A minibinder for the MPN domain of eIF3 subunit F-2

The binder covered an exposed strand of the target, a neighbouring helix and the loops beside them. This surface belonged to the MPN domain of eukaryotic translation initiation factor 3 subunit F-2 from Drosophila simulans. All structures and effects on binding were computed rather than measured, and may be mistaken.

Target sequence: VFLKPLVLFQIIDAYDRRPKGDNQVMGTLLGRNKEDHIEITNCFTVPHKEHSENKRIDLDMTYASEVLELNMFAYPNERVLGWFCTGKSVSRSASLIHDYYVRECGERQPLHLLVDASLKNQRLSTRLYCAVEMG

Starting binder, 63 residues: MSEVLRKFIEYVKKKYGMDVSEDDIIKEEYYLDGERRYQYEAKGRVFILDENGNVLKEFKQIN

Structure prediction before any mutation:
């Protein structure tokens, strides 16, 4: 999997500009399947709500679907590849968000990009996950 | 050690041949739609289990 640097910069910028009270940013990954690899070429942020009592995150899936439709119209060579989130560990809401992106990715399993943009220990960390086929 | 955690360690050993120490597992518990979920991270993998220890979803780090 190849991640274009611009995508990473967009995620970091979105994290730095996130609304006060938000601990993270989330969004959709876009790109294309190449013959021998996947190329992540673009992204957009998706609004969410964080529930402090259980730390659950409600992603605005209507917004995600609407912006995706517009993006596919404007850039027909880009497809949904999965989703991203900033943070140190995979969100406890990942199961629900994954199921949404399964519907959007069609035949392939969605990728999940986790970016630790907090600069803890002055380190930028990217971790890329894929679903393991069950069964 | 909880029953779910024991089943998880056995599952990882059986499926991947890996011995995972309880101290090396990042553990979370939460409710999803009124059902308890266990999220365990070990060896570059994230697992989501139900109350019975069944693995519902698994993610693997690929970079």
């Amino acid at each position: 999997v190849f991640l274009k640097p611009l995508v990473l910069f967009q995620i970091i910028d979105a994290y730095d500009r996130r609304p006060k009270g938000d601990n993270q940013v989330m969004g959709t990954l876009l790109g294309r399947n190449k013959e021998d690899h996947i190329e992540i070429t673009n992204c957009f942020t998706v609004p969410h709500k964080e529930h402090s009592e259980n730390k659950r995150i409600d992603l605005d899936m209507t917004y995600a679907s609407e912006v995706l439709e517009l993006n596919m119209f404007a850039y027909p060579n880009e497809r949904v590849l999965g989703w991203f989130c900033t943070g140190k560990s995979v969100s406890r809401s990942a199961s629900l968000i994954h199921d949404y992106y399964v519907r959007e990715c069609g035949e392939r399993q969605p990728l999940h990009l986790l970016v630790d943009a907090s600069l803890k220990n002055q380190r930028l960390s990217t971790r890329l996950y894929c679903a393991v086929e069950m069964g | 050690m909880s029953e779910v955690l024991r089943k998880f360690i056995e599952y990882v050993k059986k499926k991947y041949g890996m011995d995972v120490s309880e101290d090396d597992i990042i553990k979370e518990e939460y409710y999803l739609d009124g059902e308890r979920r266990y999220q365990y991270e070990a060896k570059g993998r994230v697992f989501i289990l139900d109350e019975n220890g069944n693995v519902l979803k698994e993610f693997k780090q690929i970079n």

The binder's fourth strand and tail paired with the target's backbone from L128 to V132, while its first two strands faced the target loop around R92. Each variant was made from, and compared with, the best design so far, called the parent sequence.

The first variant, Y30->F/E41->R/N63->P, was far less likely to bind, by the model. Binder Y30 had hydrogen-bonded to target R92, E41 had formed a salt bridge with target R127, and N63 had bonded to the backbone of target T126 and L128. The variant could not be placed reliably, so repulsion from R127 was only one possible cause.

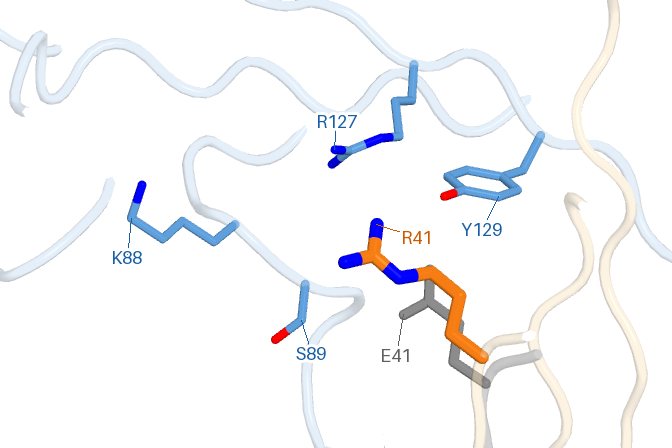
E41->R near target K88, S89, R127 and Y129, with the old side chain gray, the new one orange and target residues blue. Dashes in these pictures mark polar contacts in a single prediction; the text counts only contacts that most of the models share.

E58->Q, in the fourth strand, left predicted affinity about the same. Both residues lay against target V132 and bonded to it backbone to backbone, an interaction that needs no side-chain charge. The edit was not kept.

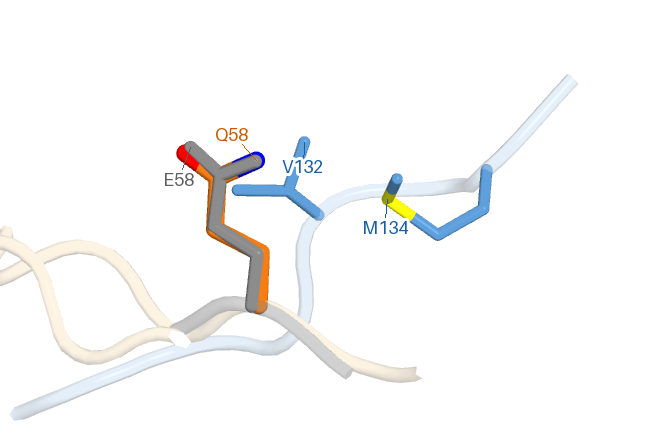
E58->Q beside target V132 and M134.

Further along that strand, Q61->M was predicted to bind worse. Methionine still rested on target R127 and Y129, but binder N63 lost its hold on target T126 and R127, and binder K57 its hydrogen bond to target S95. Removing the polar amide may have unsettled these neighbours.

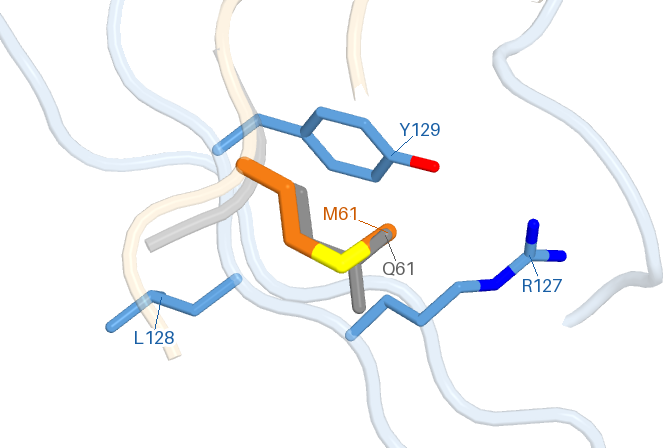
Q61->M beside target R127, L128 and Y129.

Q39->W, in the second strand, was expected to reduce affinity. Tryptophan preserved the hydrogen bond to the backbone of target V90 and spread over S89, V90 and R92. However, binder I48 and K57 each lost an interaction with target S95, suggesting that the large ring shifted the fit.

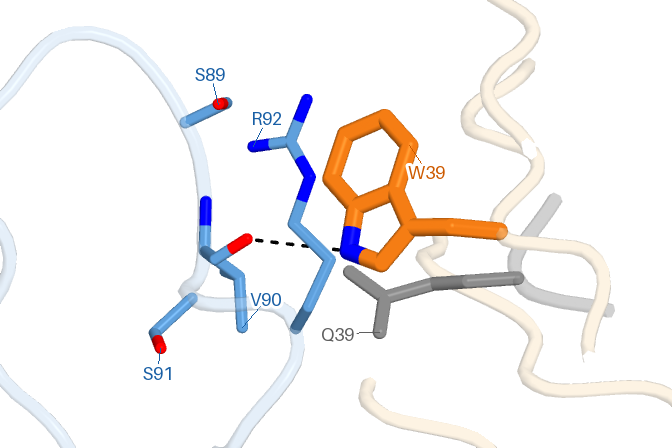
Q39->W at the target loop from S89 to R92.

With Q61->I, predicted affinity decreased sharply. Isoleucine met target R127 and Y129 as glutamine had, and nearby binder residues even gained contacts, so the contacts did not explain the loss. A branched, nonpolar side chain may be a poor neighbour for those polar groups.

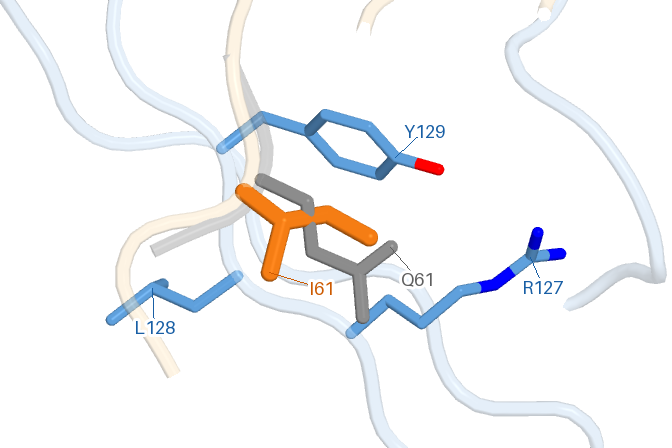
Q61->I beside target R127, L128 and Y129.

Q61->R was predicted to be tolerated, with no clear gain, and the parent sequence stood. Arginine lay along target R127 and Y129 despite bringing like charges together. Taken with methionine and isoleucine, this suggested a preference for a flexible side chain with a polar tip.

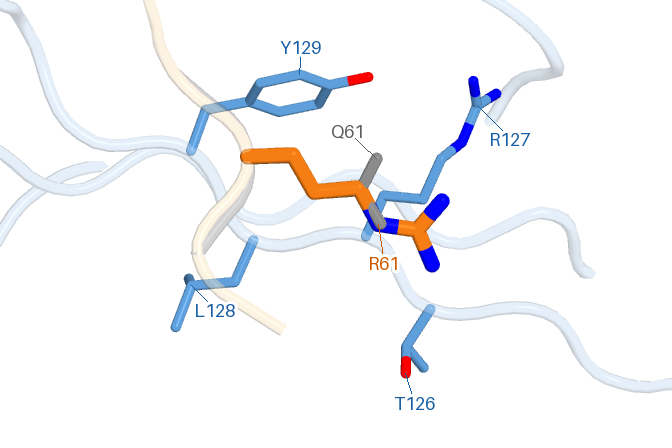
Q61->R alongside target T126 to Y129.

The Q39->I variant was less likely to bind, by the model. Isoleucine touched target R92 but could not donate glutamine's hydrogen bond to the V90 backbone, apparently a poor exchange.

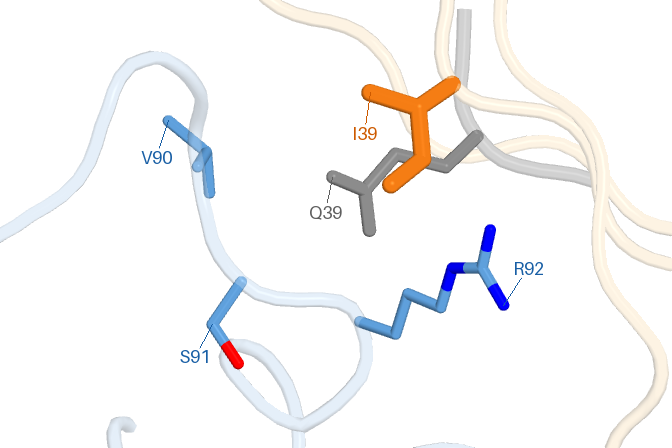
Q39->I near target V90, S91 and R92.

K57->M, in the fourth strand, was expected to enhance affinity and was carried into the parent sequence. Lysine had formed a hydrogen bond with S95 and a salt bridge with D99 on the target helix. Methionine gave up both, stayed against S95 and H98, and also reached A94. Binder F59 moved from target H98 to V90 and H112, and binder D33 gained a salt bridge with target R56. A nonpolar chain, cheaper to remove from water, may have seated the binder better.

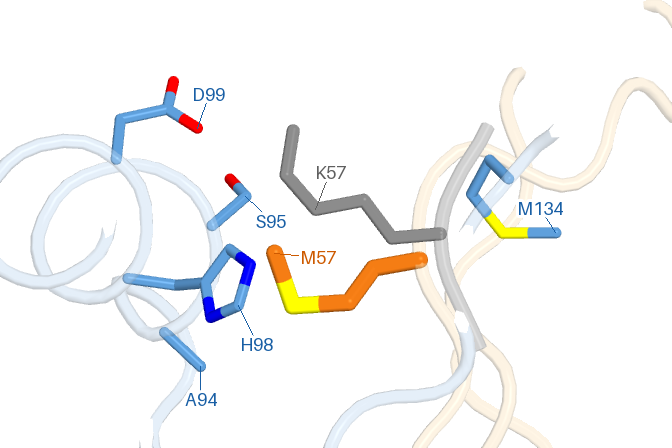
K57->M among target A94, S95, H98, D99 and M134.

K15->R, in the binder's helix, made little difference to predicted affinity and was not retained. Lysine only grazed target V132, and arginine only grazed V132 and E133, as befitted a position at the rim.

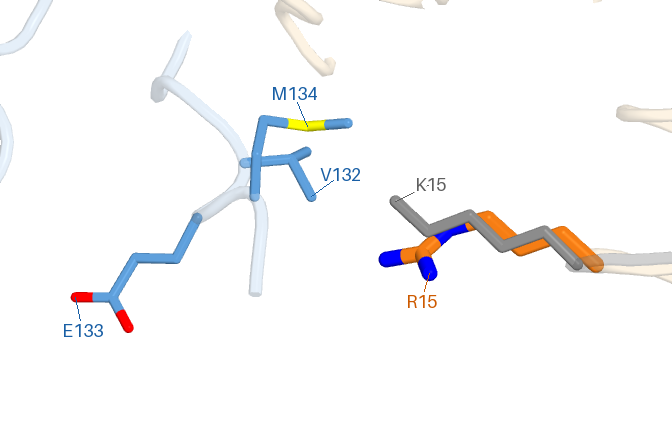
K15->R near target V132, E133 and M134.

In the binder's tail, I62->W was predicted to be severely damaging. Tryptophan maintained isoleucine's contacts with target L128 and C130, including the backbone bond, and extended to V1, I38 and L111. Next to it, binder N63 lost its bond to target T126 and its packing against R127 and L128. The added bulk probably displaced the end of the chain.

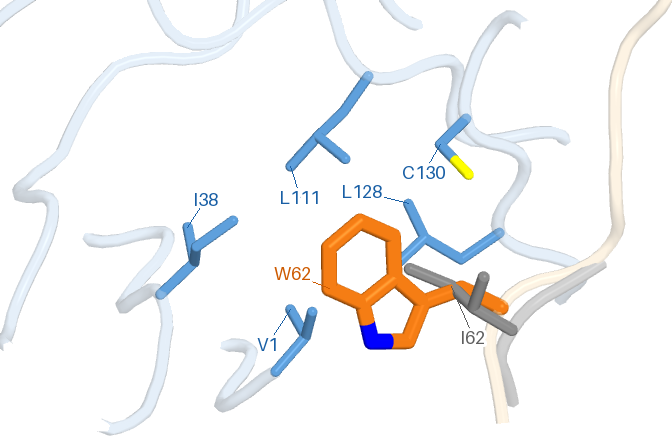
I62->W among target V1, I38, L111, L128 and C130.

Y30->P, in the first strand, was predicted to bind worse. Tyrosine had leaned on target R92, whereas proline made no lasting contact. Binder E29 and Y31 engaged R92 instead, but binder L32 left target L96 and other packing loosened. Proline lacks a backbone amide hydrogen and may have distorted the strand.

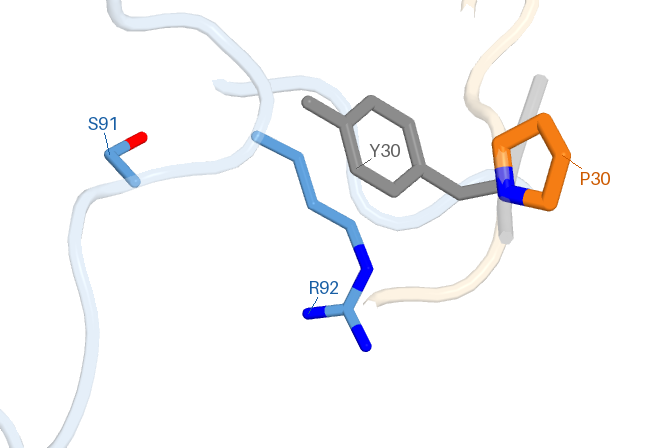
Y30->P beside target S91 and R92.

In the same strand, E28->Q was predicted to be neutral and was not adopted. A salt bridge with target R92 gave way to a hydrogen bond with S89, which may have compensated for it.

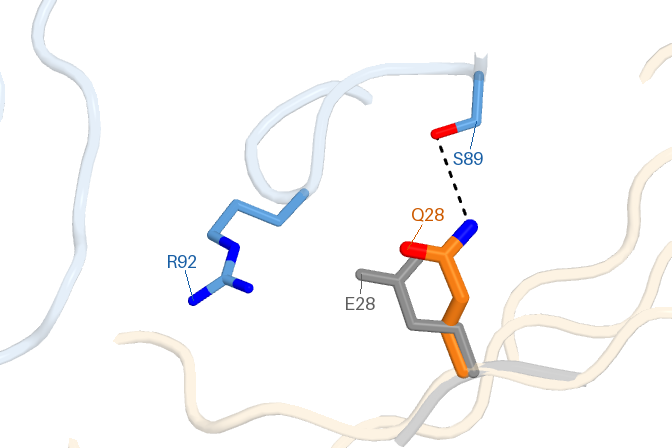
E28->Q near target S89 and R92.

Predicted affinity decreased with E41->Q/M57->S/K60->R. Glutamine lost the salt bridge to target R127, serine replaced methionine's packing on the target helix with a hydrogen bond to S95, and arginine kept the backbone bond to target C130 while adding packing there. Binder F59 also withdrew from target V90 and H112. Shortening residue 57 was a plausible cause, though it was not tested alone.

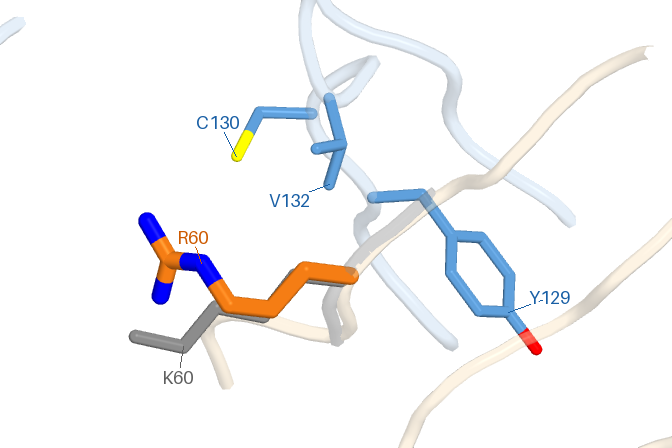
K60->R beside target Y129, C130 and V132.

Y11->F/S21->D/M57->K was expected to reduce affinity. Binder Y11, in the helix, had merely brushed target M134, and F11 and both versions of loop residue 21 had no stable contact. Lysine recovered its bonds to target S95 and D99, while the D33 and F59 contacts that had arrived with methionine disappeared. This mirrored the earlier single edit and pointed to position 57.

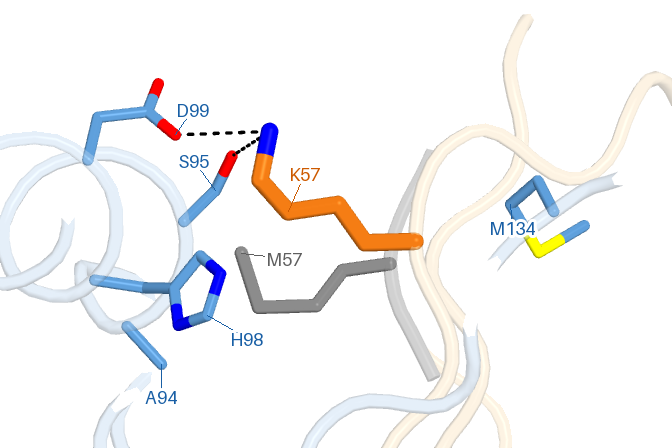
M57->K among target A94, S95, H98, D99 and M134.

Y16->H/Q39->R/Q61->R was predicted to bind better and became the parent sequence. In the binder's helix, histidine lost tyrosine's faint contact with target V132. Binder R39 preserved the bond to the target V90 backbone and added one to S89, while binder R61 lay against target R127 and Y129. Elsewhere, binder K15 and Y30 gained bonds to the target backbone, and E41 lost its salt bridge with target R127. The bond to S89 may have helped, but no single edit could be credited.

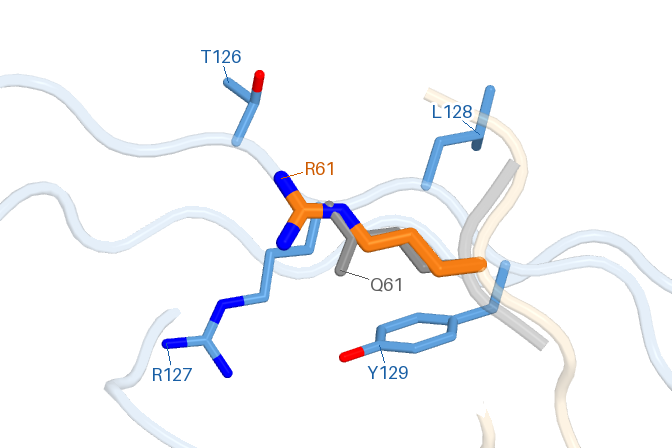
Q61->R alongside target T126, R127, L128 and Y129.

R39->D was predicted to be damaging. Aspartate lost the hydrogen bonds to target S89 and V90 and scarcely reached the loop. It was probably too short, and its carboxylate could not donate to a backbone carbonyl.

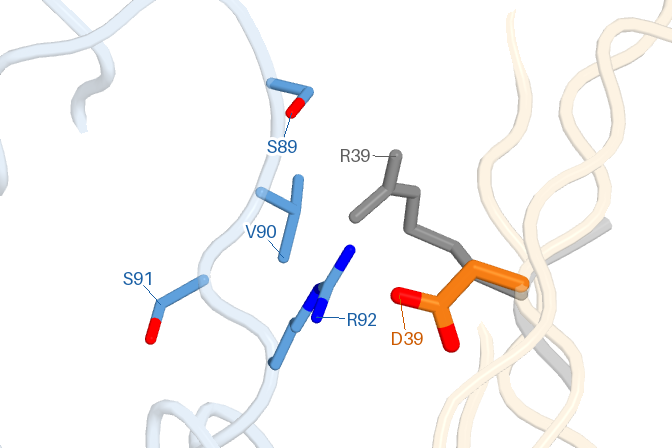
R39->D at the target loop from S89 to R92.

The best design overall carried Y16->H/Q39->R/K57->M/Q61->R. It was predicted to bind far better than the starting binder, with a confidently modelled interface.

Final binder: MSEVLRKFIEYVKKKHGMDVSEDDIIKEEYYLDGERRYRYEAKGRVFILDENGNVLMEFKRIN

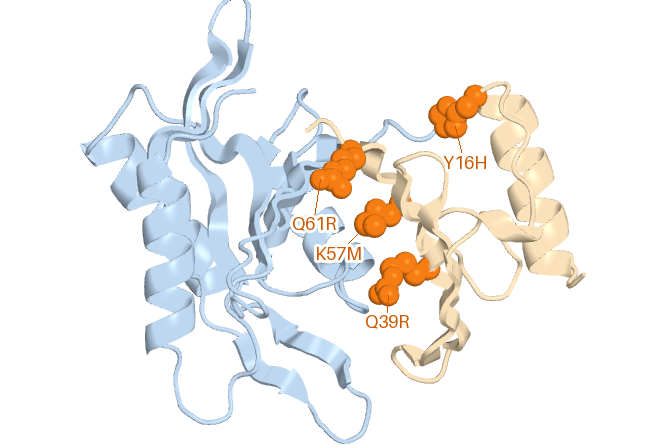
The final complex, with the target pale blue, the binder pale orange and side chains that differ from the start as orange spheres.

The predictions favored a binder whose positions 58, 60 and 62 paired with the backbone of target V132, C130 and L128, with N63 securing the end. Beside this pairing they favored nonpolar packing, with binder M57 against target A94 and H98, and binder F59 among target V90, H98, H112, Y129 and A131. Position 39 fared best with a long, slender hydrogen-bond donor for the V90 backbone, and position 61 with glutamine or arginine over target R127 and Y129. Binder Y30 covered target R92, while the negative charge at either 28 or 58 appeared dispensable.

The changes to avoid, by the model, were methionine or isoleucine at 61, tryptophan, isoleucine or aspartate at 39, a return to lysine at 57, tryptophan at 62 and proline at 30. Both tryptophans touched more of the target than the residues they replaced, yet lowered predicted affinity as other binder residues lost contacts.